Designing a minibinder against a bacterial DUF4276 protein

The surface this binder covers is assembled from several parts of its target, a bacterial DUF4276 family protein. It takes in an extended stretch near the N-terminus, neighboring strands, and a loop bearing a proline and tyrosines, with charged residues around the rim. The 64-residue binder meets it with its opening loop and three helices.

Target sequence: MTKKSFQELYTGFIFGEGKRDKNFLTALIDLEKFKYHTSKWTFNYSNSSGGSAETILEKCHKESSPYAYDLILCFIDLDKLKEDFPKTWGTKKIEFEKKYENIQIIWQIDNAEDEYKKVLGEIGGKHRLNQEAKKQVDKFINSDFWKRILTPIKNKEKNLDERKKG

Starting binder: MKTLSDLNKDPEKKEIFIYSQAMKILREGDYEKFYALIAVNPERKELIEKIFEIALEELIKQAQ

All structures and binding outcomes here are computed predictions, with nothing measured in the lab. Each variant is built on the best design so far and compared with it, and mutations always refer to the binder.

Binder L37, in helix 2, rests against target Y67. Is it true that L37->F would impair recognition of the target? Prediction: not true; recognition stays steady. Phenylalanine also leans on Y67, while binder K33 gains contact with target P66 and binder Q21 loses its contact with Y67. The ring seems to fit without adding much, so leucine stays.

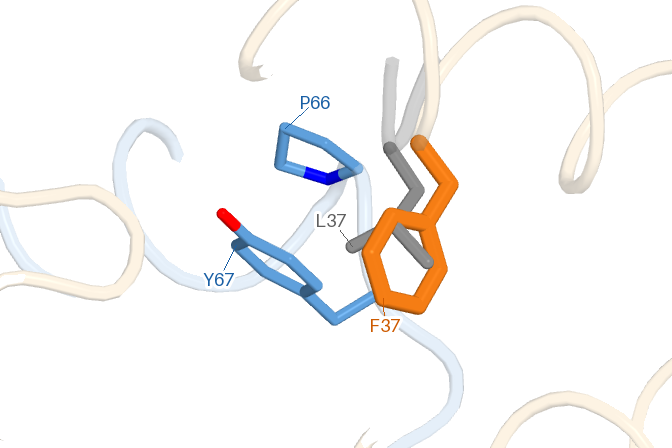
L37->F near target P66 and Y67, with the old side chain in gray, the new one in orange and target residues in blue. Here and below, any dashes link polar atoms that lie close in one sampled model; the text goes by what most predictions agree on, which may be fewer bonds.

Binder F34, also in helix 2, has no lasting contact with the target. Should F34->Y go into an affinity-maturation round? Prediction: optional; binding seems unaffected. Tyrosine stays clear of the target too, leaving its hydroxyl without a partner across the interface. The mutation is not adopted here.

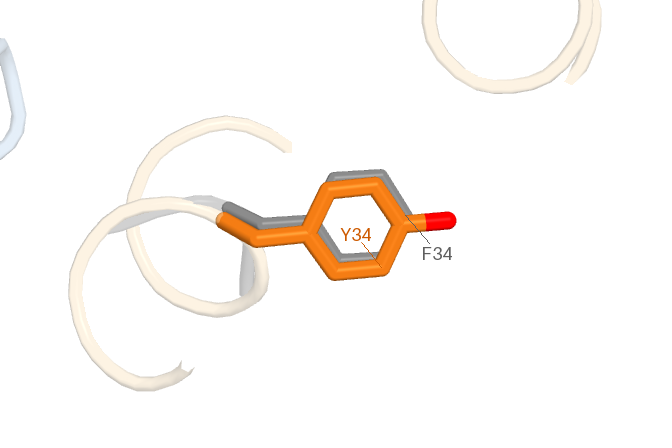
F34->Y, with no target residue close enough to draw.

In helix 1, binder F17 nestles against target T11, Y67 and Y69. Does F17->A improve binding? Prediction: no, it is a large regression. Alanine only grazes target T42 and N44, the binder shifts, and its Q21 loses a hydrogen bond to T11. A methyl group probably cannot fill the space that the ring occupies beside the tyrosines.

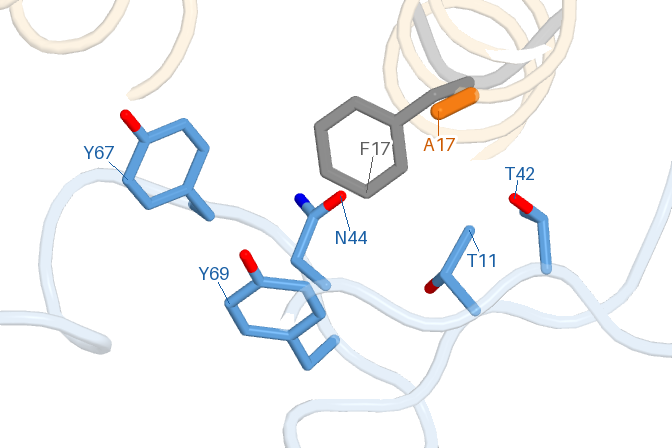
F17->A among target T11, T42, N44, Y67 and Y69.

Binder D6, in the opening loop, forms a salt bridge with target K22. True or false: the D6->S variant and the best design so far bind about equally? Prediction: true. Serine makes no stable target contact, and binder Q21 no longer rests on target Y67. The salt bridge appears dispensable, as charge pairs at an interface's edge often are. The design keeps D6.

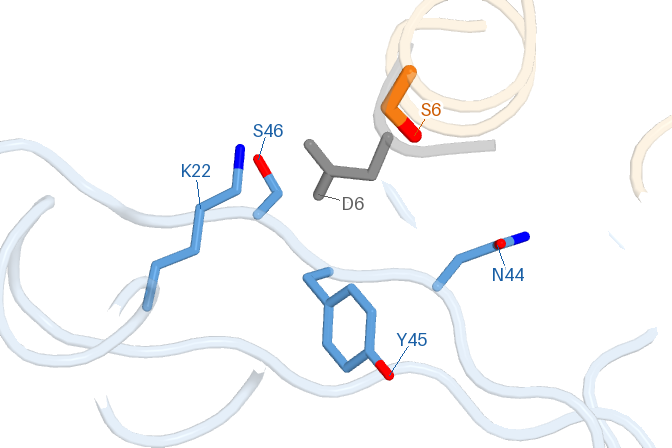
D6->S near target K22, N44, Y45 and S46.

Binder S20, in helix 1, hydrogen bonds to the backbone of target L9. Is binding lost with S20->D? Prediction: yes, it declines steeply. The variant has no reliable placement on the target, so its contacts cannot be read. A likely explanation is that serine's small hydroxyl can donate a hydrogen bond, whereas aspartate normally cannot and would press a charge against the backbone.

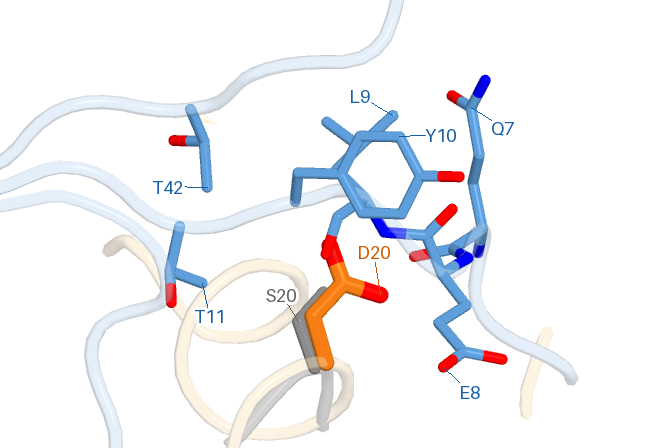
S20->D laid onto the earlier design's pose, near target Q7 through T11 and T42.

Binder A36, in helix 2, touches target P66, and binder N41, in the following loop, hydrogen bonds to target Y67. Does A36->F + N41->Q sacrifice binding strength? Prediction: yes, strength drops. Phenylalanine still meets P66, but the longer glutamine just brushes Y67 without the hydrogen bond, and binder Q21 loses its contact with that tyrosine. The missing bond or the added bulk could be responsible.

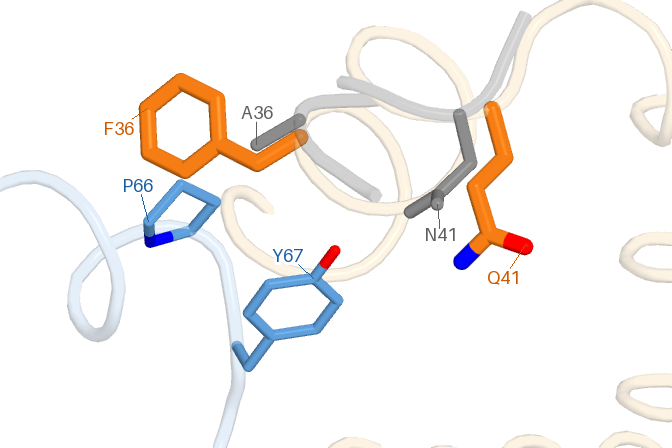
A36->F + N41->Q beside target P66 and Y67.

In helix 1, binder Q21 lies against target Y67 and A68, hydrogen bonding to T11 and the A68 backbone. Binder R27 forms a salt bridge with target E8. Would Q21->L + R27->H impair recognition? Prediction: yes, severely. No dependable bound arrangement emerges. Leucine cannot make glutamine's hydrogen bonds, and mostly neutral histidine is a poor substitute for arginine's charge, so either mutation may contribute.

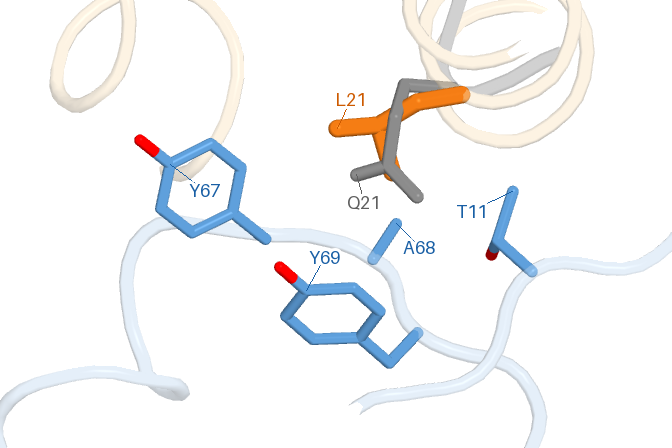
Q21->L laid onto the earlier design's pose, near target T11, Y67, A68 and Y69.

Binder L37 sits against target Y67, while binder R44, in the loop before helix 3, has no regular target partner. Does L37->M + R44->K belong in an affinity-maturation round? Prediction: yes; it seems to boost binding. Methionine keeps the Y67 contact, lysine stays off the target, and binder V40 gives up its own contact with Y67. Flexible methionine might settle more comfortably against the ring, but neither mutation is tested alone. Both carry forward in the new best design so far.

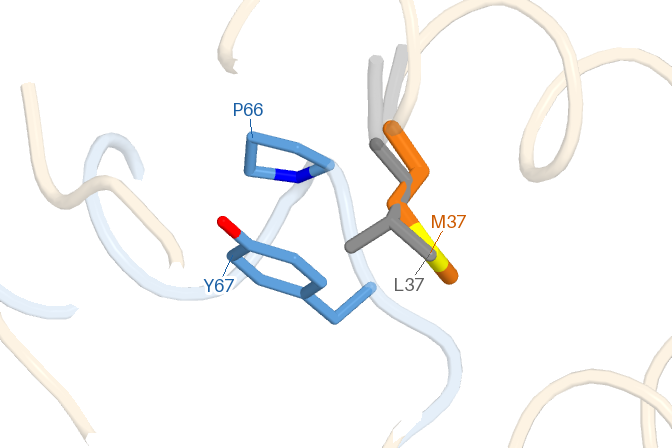
L37->M beside target P66 and Y67.

Binder I25, in helix 1, contacts target A68. Is I25->K an improvement in binding? Prediction: no, a regression. Lysine still reaches A68, but binder K33 comes away from target Y67. Alanine offers nothing to balance a positive charge, so the branched, nonpolar isoleucine probably suits it better.

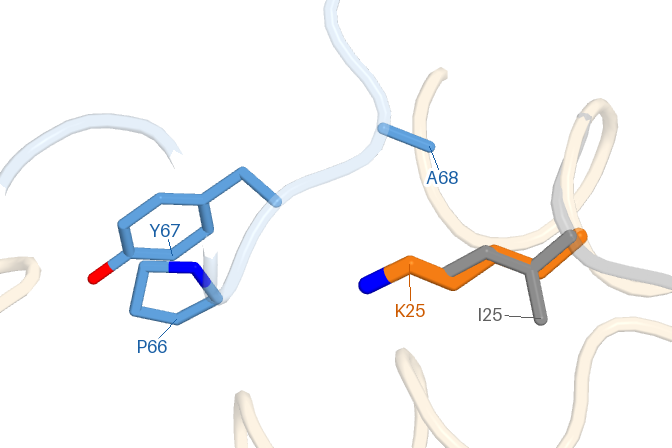
I25->K near target P66, Y67 and A68.

Binder V40, in helix 2, now rests on target P66 alone. Does the V40->G variant bind about as well as the best design so far? Prediction: no, it binds far worse. Glycine loses the proline contact, and a new contact between binder K33 and target A68 does not compensate. Removing valine likely leaves a hydrophobic gap, and glycine may also loosen the helix.

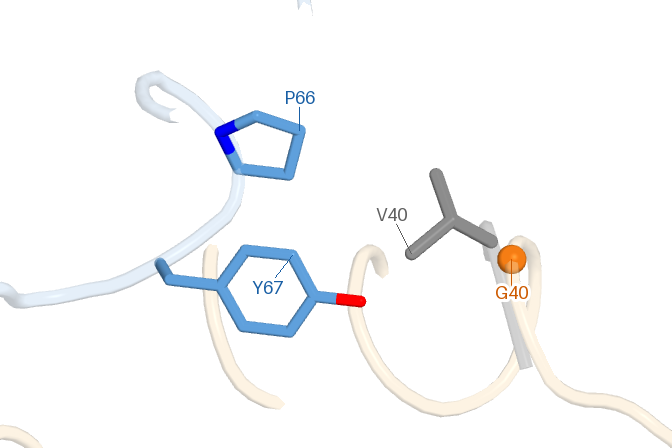
V40->G beside target P66 and Y67.

Binder M1 currently skims target K62 and P66, while binder I54, in helix 3, lies against target F6. Is binding lost with M1->N + I54->V? Prediction: no, it is preserved. Asparagine lightly touches target E63, valine still reaches F6, and binder F17 picks up target N44. The chain tip seems undemanding, and valine apparently offers F6 enough nonpolar surface. Neither mutation is kept.

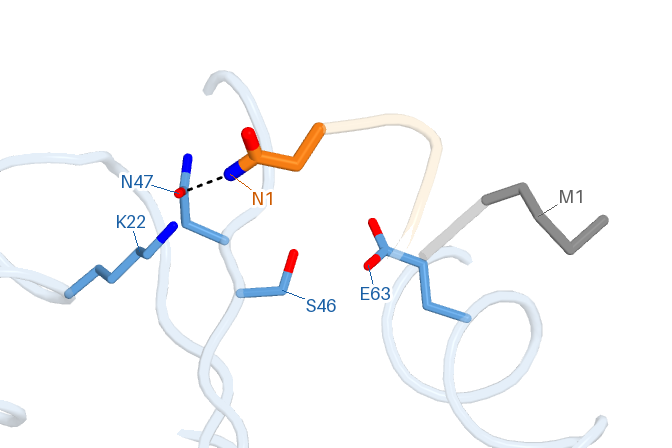
M1->N with the old binder laid onto the new pose, near target K22, S46, N47 and E63.

Binder L7, in the opening loop, leans on target N44 and Y67. Does L7->M cost binding strength? Prediction: no, strength holds. Methionine meets the same residues, suggesting that either of these similarly sized hydrophobic side chains can do the job. Leucine remains.

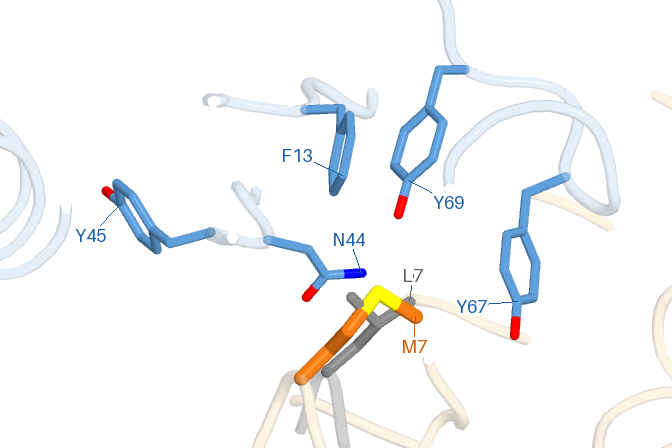
L7->M near target F13, N44, Y45, Y67 and Y69.

Binder Y19, in helix 1, lies along target F6, Q7 and E8. Is it true that Y19->F would impair recognition? Prediction: not true; recognition is about the same. Phenylalanine covers the same stretch, and binder F17 adds a contact with target N44. The ring seems to do the work, with little help from the hydroxyl. The design keeps Y19.

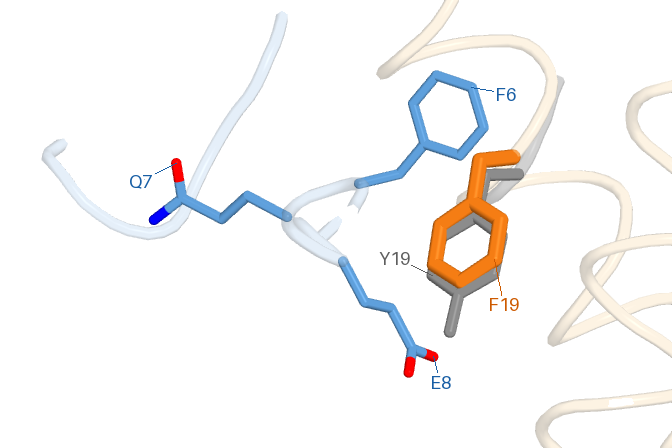
Y19->F alongside target F6, Q7 and E8.

Binder F34 still makes no sustained target contact. With M37 and K44 now in place, should F34->Y go into an affinity-maturation round? Prediction: yes; it seems to strengthen binding. Tyrosine again stays off the target, so the contacts do not explain the gain. Since the same mutation was neutral earlier, it may act indirectly in this background, or the difference may reflect variability in the predictions. Y34 joins the best design so far.

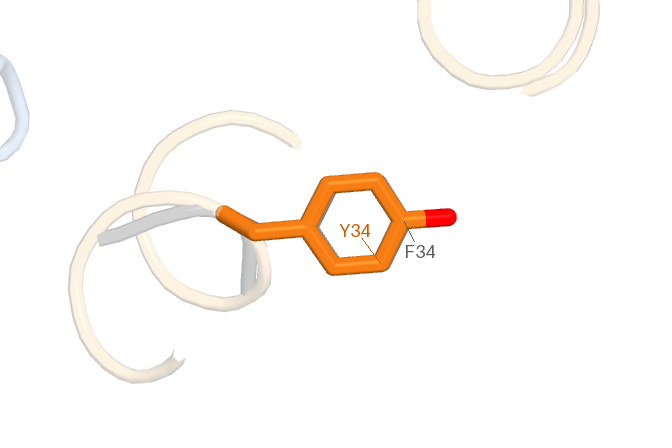
F34->Y in the updated binder, with no target residue near enough to show.

Binder F17 sits against target T11, Y67 and Y69, and binder K24, further along helix 1, touches target A68 and forms a salt bridge with D70. Does F17->M + K24->R improve binding? Prediction: no, it is a step backward. Methionine keeps T11 and Y69 but trades Y67 for target T42, F43 and N44. Arginine retains lysine's contacts and adds a hydrogen bond to the Y69 backbone.

Nearby, binder Q21 and K33 gain contacts, while binder K2 lets go of target E63 and Y67, and binder L7 leaves N44. Losing the aromatic ring would fit the alanine result at position 17, though arginine's part cannot be separated out.

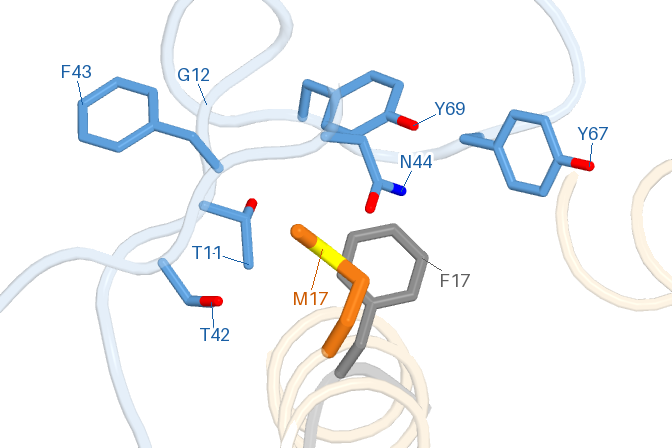
F17->M near target T11, T42, F43, N44, Y67 and Y69.

Binder L4, in the opening loop, touches target Y67, and binder Q21 hydrogen bonds to target T11 and the A68 backbone. True or false: the L4->A + Q21->L variant binds about as well as the best design so far? Prediction: false; it binds much worse. Alanine falls out of contact, and leucine sits among target T11, Y67, A68 and Y69 without hydrogen bonds. The binder shifts, its F17 and K24 find extra contacts, and its K2 and L7 come off Y67. Both variants containing Q21->L fare badly, which points toward glutamine's amide, although each includes another mutation.

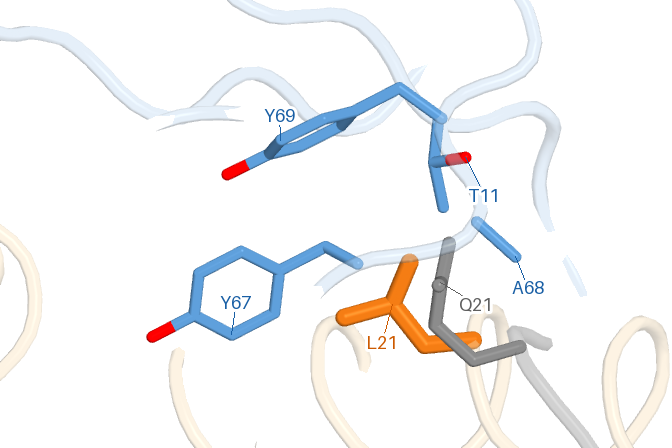
Q21->L among target T11, Y67, A68 and Y69.

Binder E28, in helix 1, grazes target R163, and binder I51, in helix 3, rests on target F6. Is binding lost with E28->A + I51->L? Prediction: yes, it declines. Alanine has no target contact, while leucine still meets F6. Binder K2 and L7 lose their hold on target Y67, though binder K33 gains a hydrogen bond to its backbone and binder R27 moves away from the like charge of target K164. A lost attraction to R163 or an altered fit at F6 could matter, but the contacts give no clear answer.

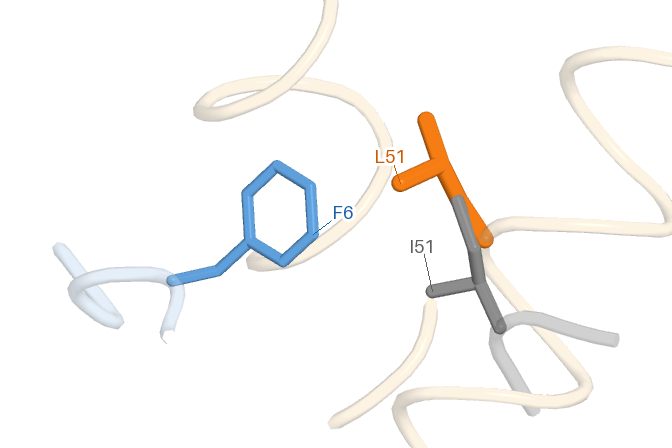
I51->L beside target F6.

The best design overall carries F34->Y + L37->M + R44->K. It is predicted to bind far better than the starting design, with a confidently modelled interface, though only M37 among the new residues touches the target.

Final binder: MKTLSDLNKDPEKKEIFIYSQAMKILREGDYEKYYAMIAVNPEKKELIEKIFEIALEELIKQAQ

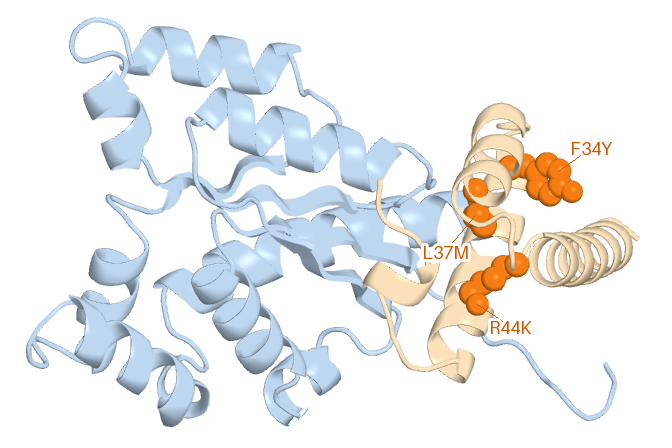
The final complex, with the target in pale blue, the binder in pale orange and side chains that differ from the start as orange spheres.

What does this target want from a binder? The predictions favor close nonpolar cover for its P66, Y67 and A68 loop. On the binder, that means an aromatic ring at 17, a branched hydrophobe at 25 and valine at 40. Position 37 accepts leucine, phenylalanine or methionine, and position 7 accepts leucine or methionine. Around target F6, the modelled interface uses either tyrosine or phenylalanine at binder position 19, isoleucine at 51, and isoleucine or valine at 54.

The predictions also favor precise polar contacts: small, neutral binder S20 for the target's L9 backbone and, on evidence from paired mutations, binder Q21 for target T11 and A68 and binder N41 for target Y67. Binder K24 and R27 complement target D70 and E8, though their individual worth is untested, while binder M1 and D6 look replaceable. Y34 and K44 belong to the favored combination without a clear interface role. Above all, the predictions argue against stripping down the side chains at binder positions 17 and 40, placing aspartate at 20 or lysine at 25, and probably against giving up the hydrogen bonds at 21.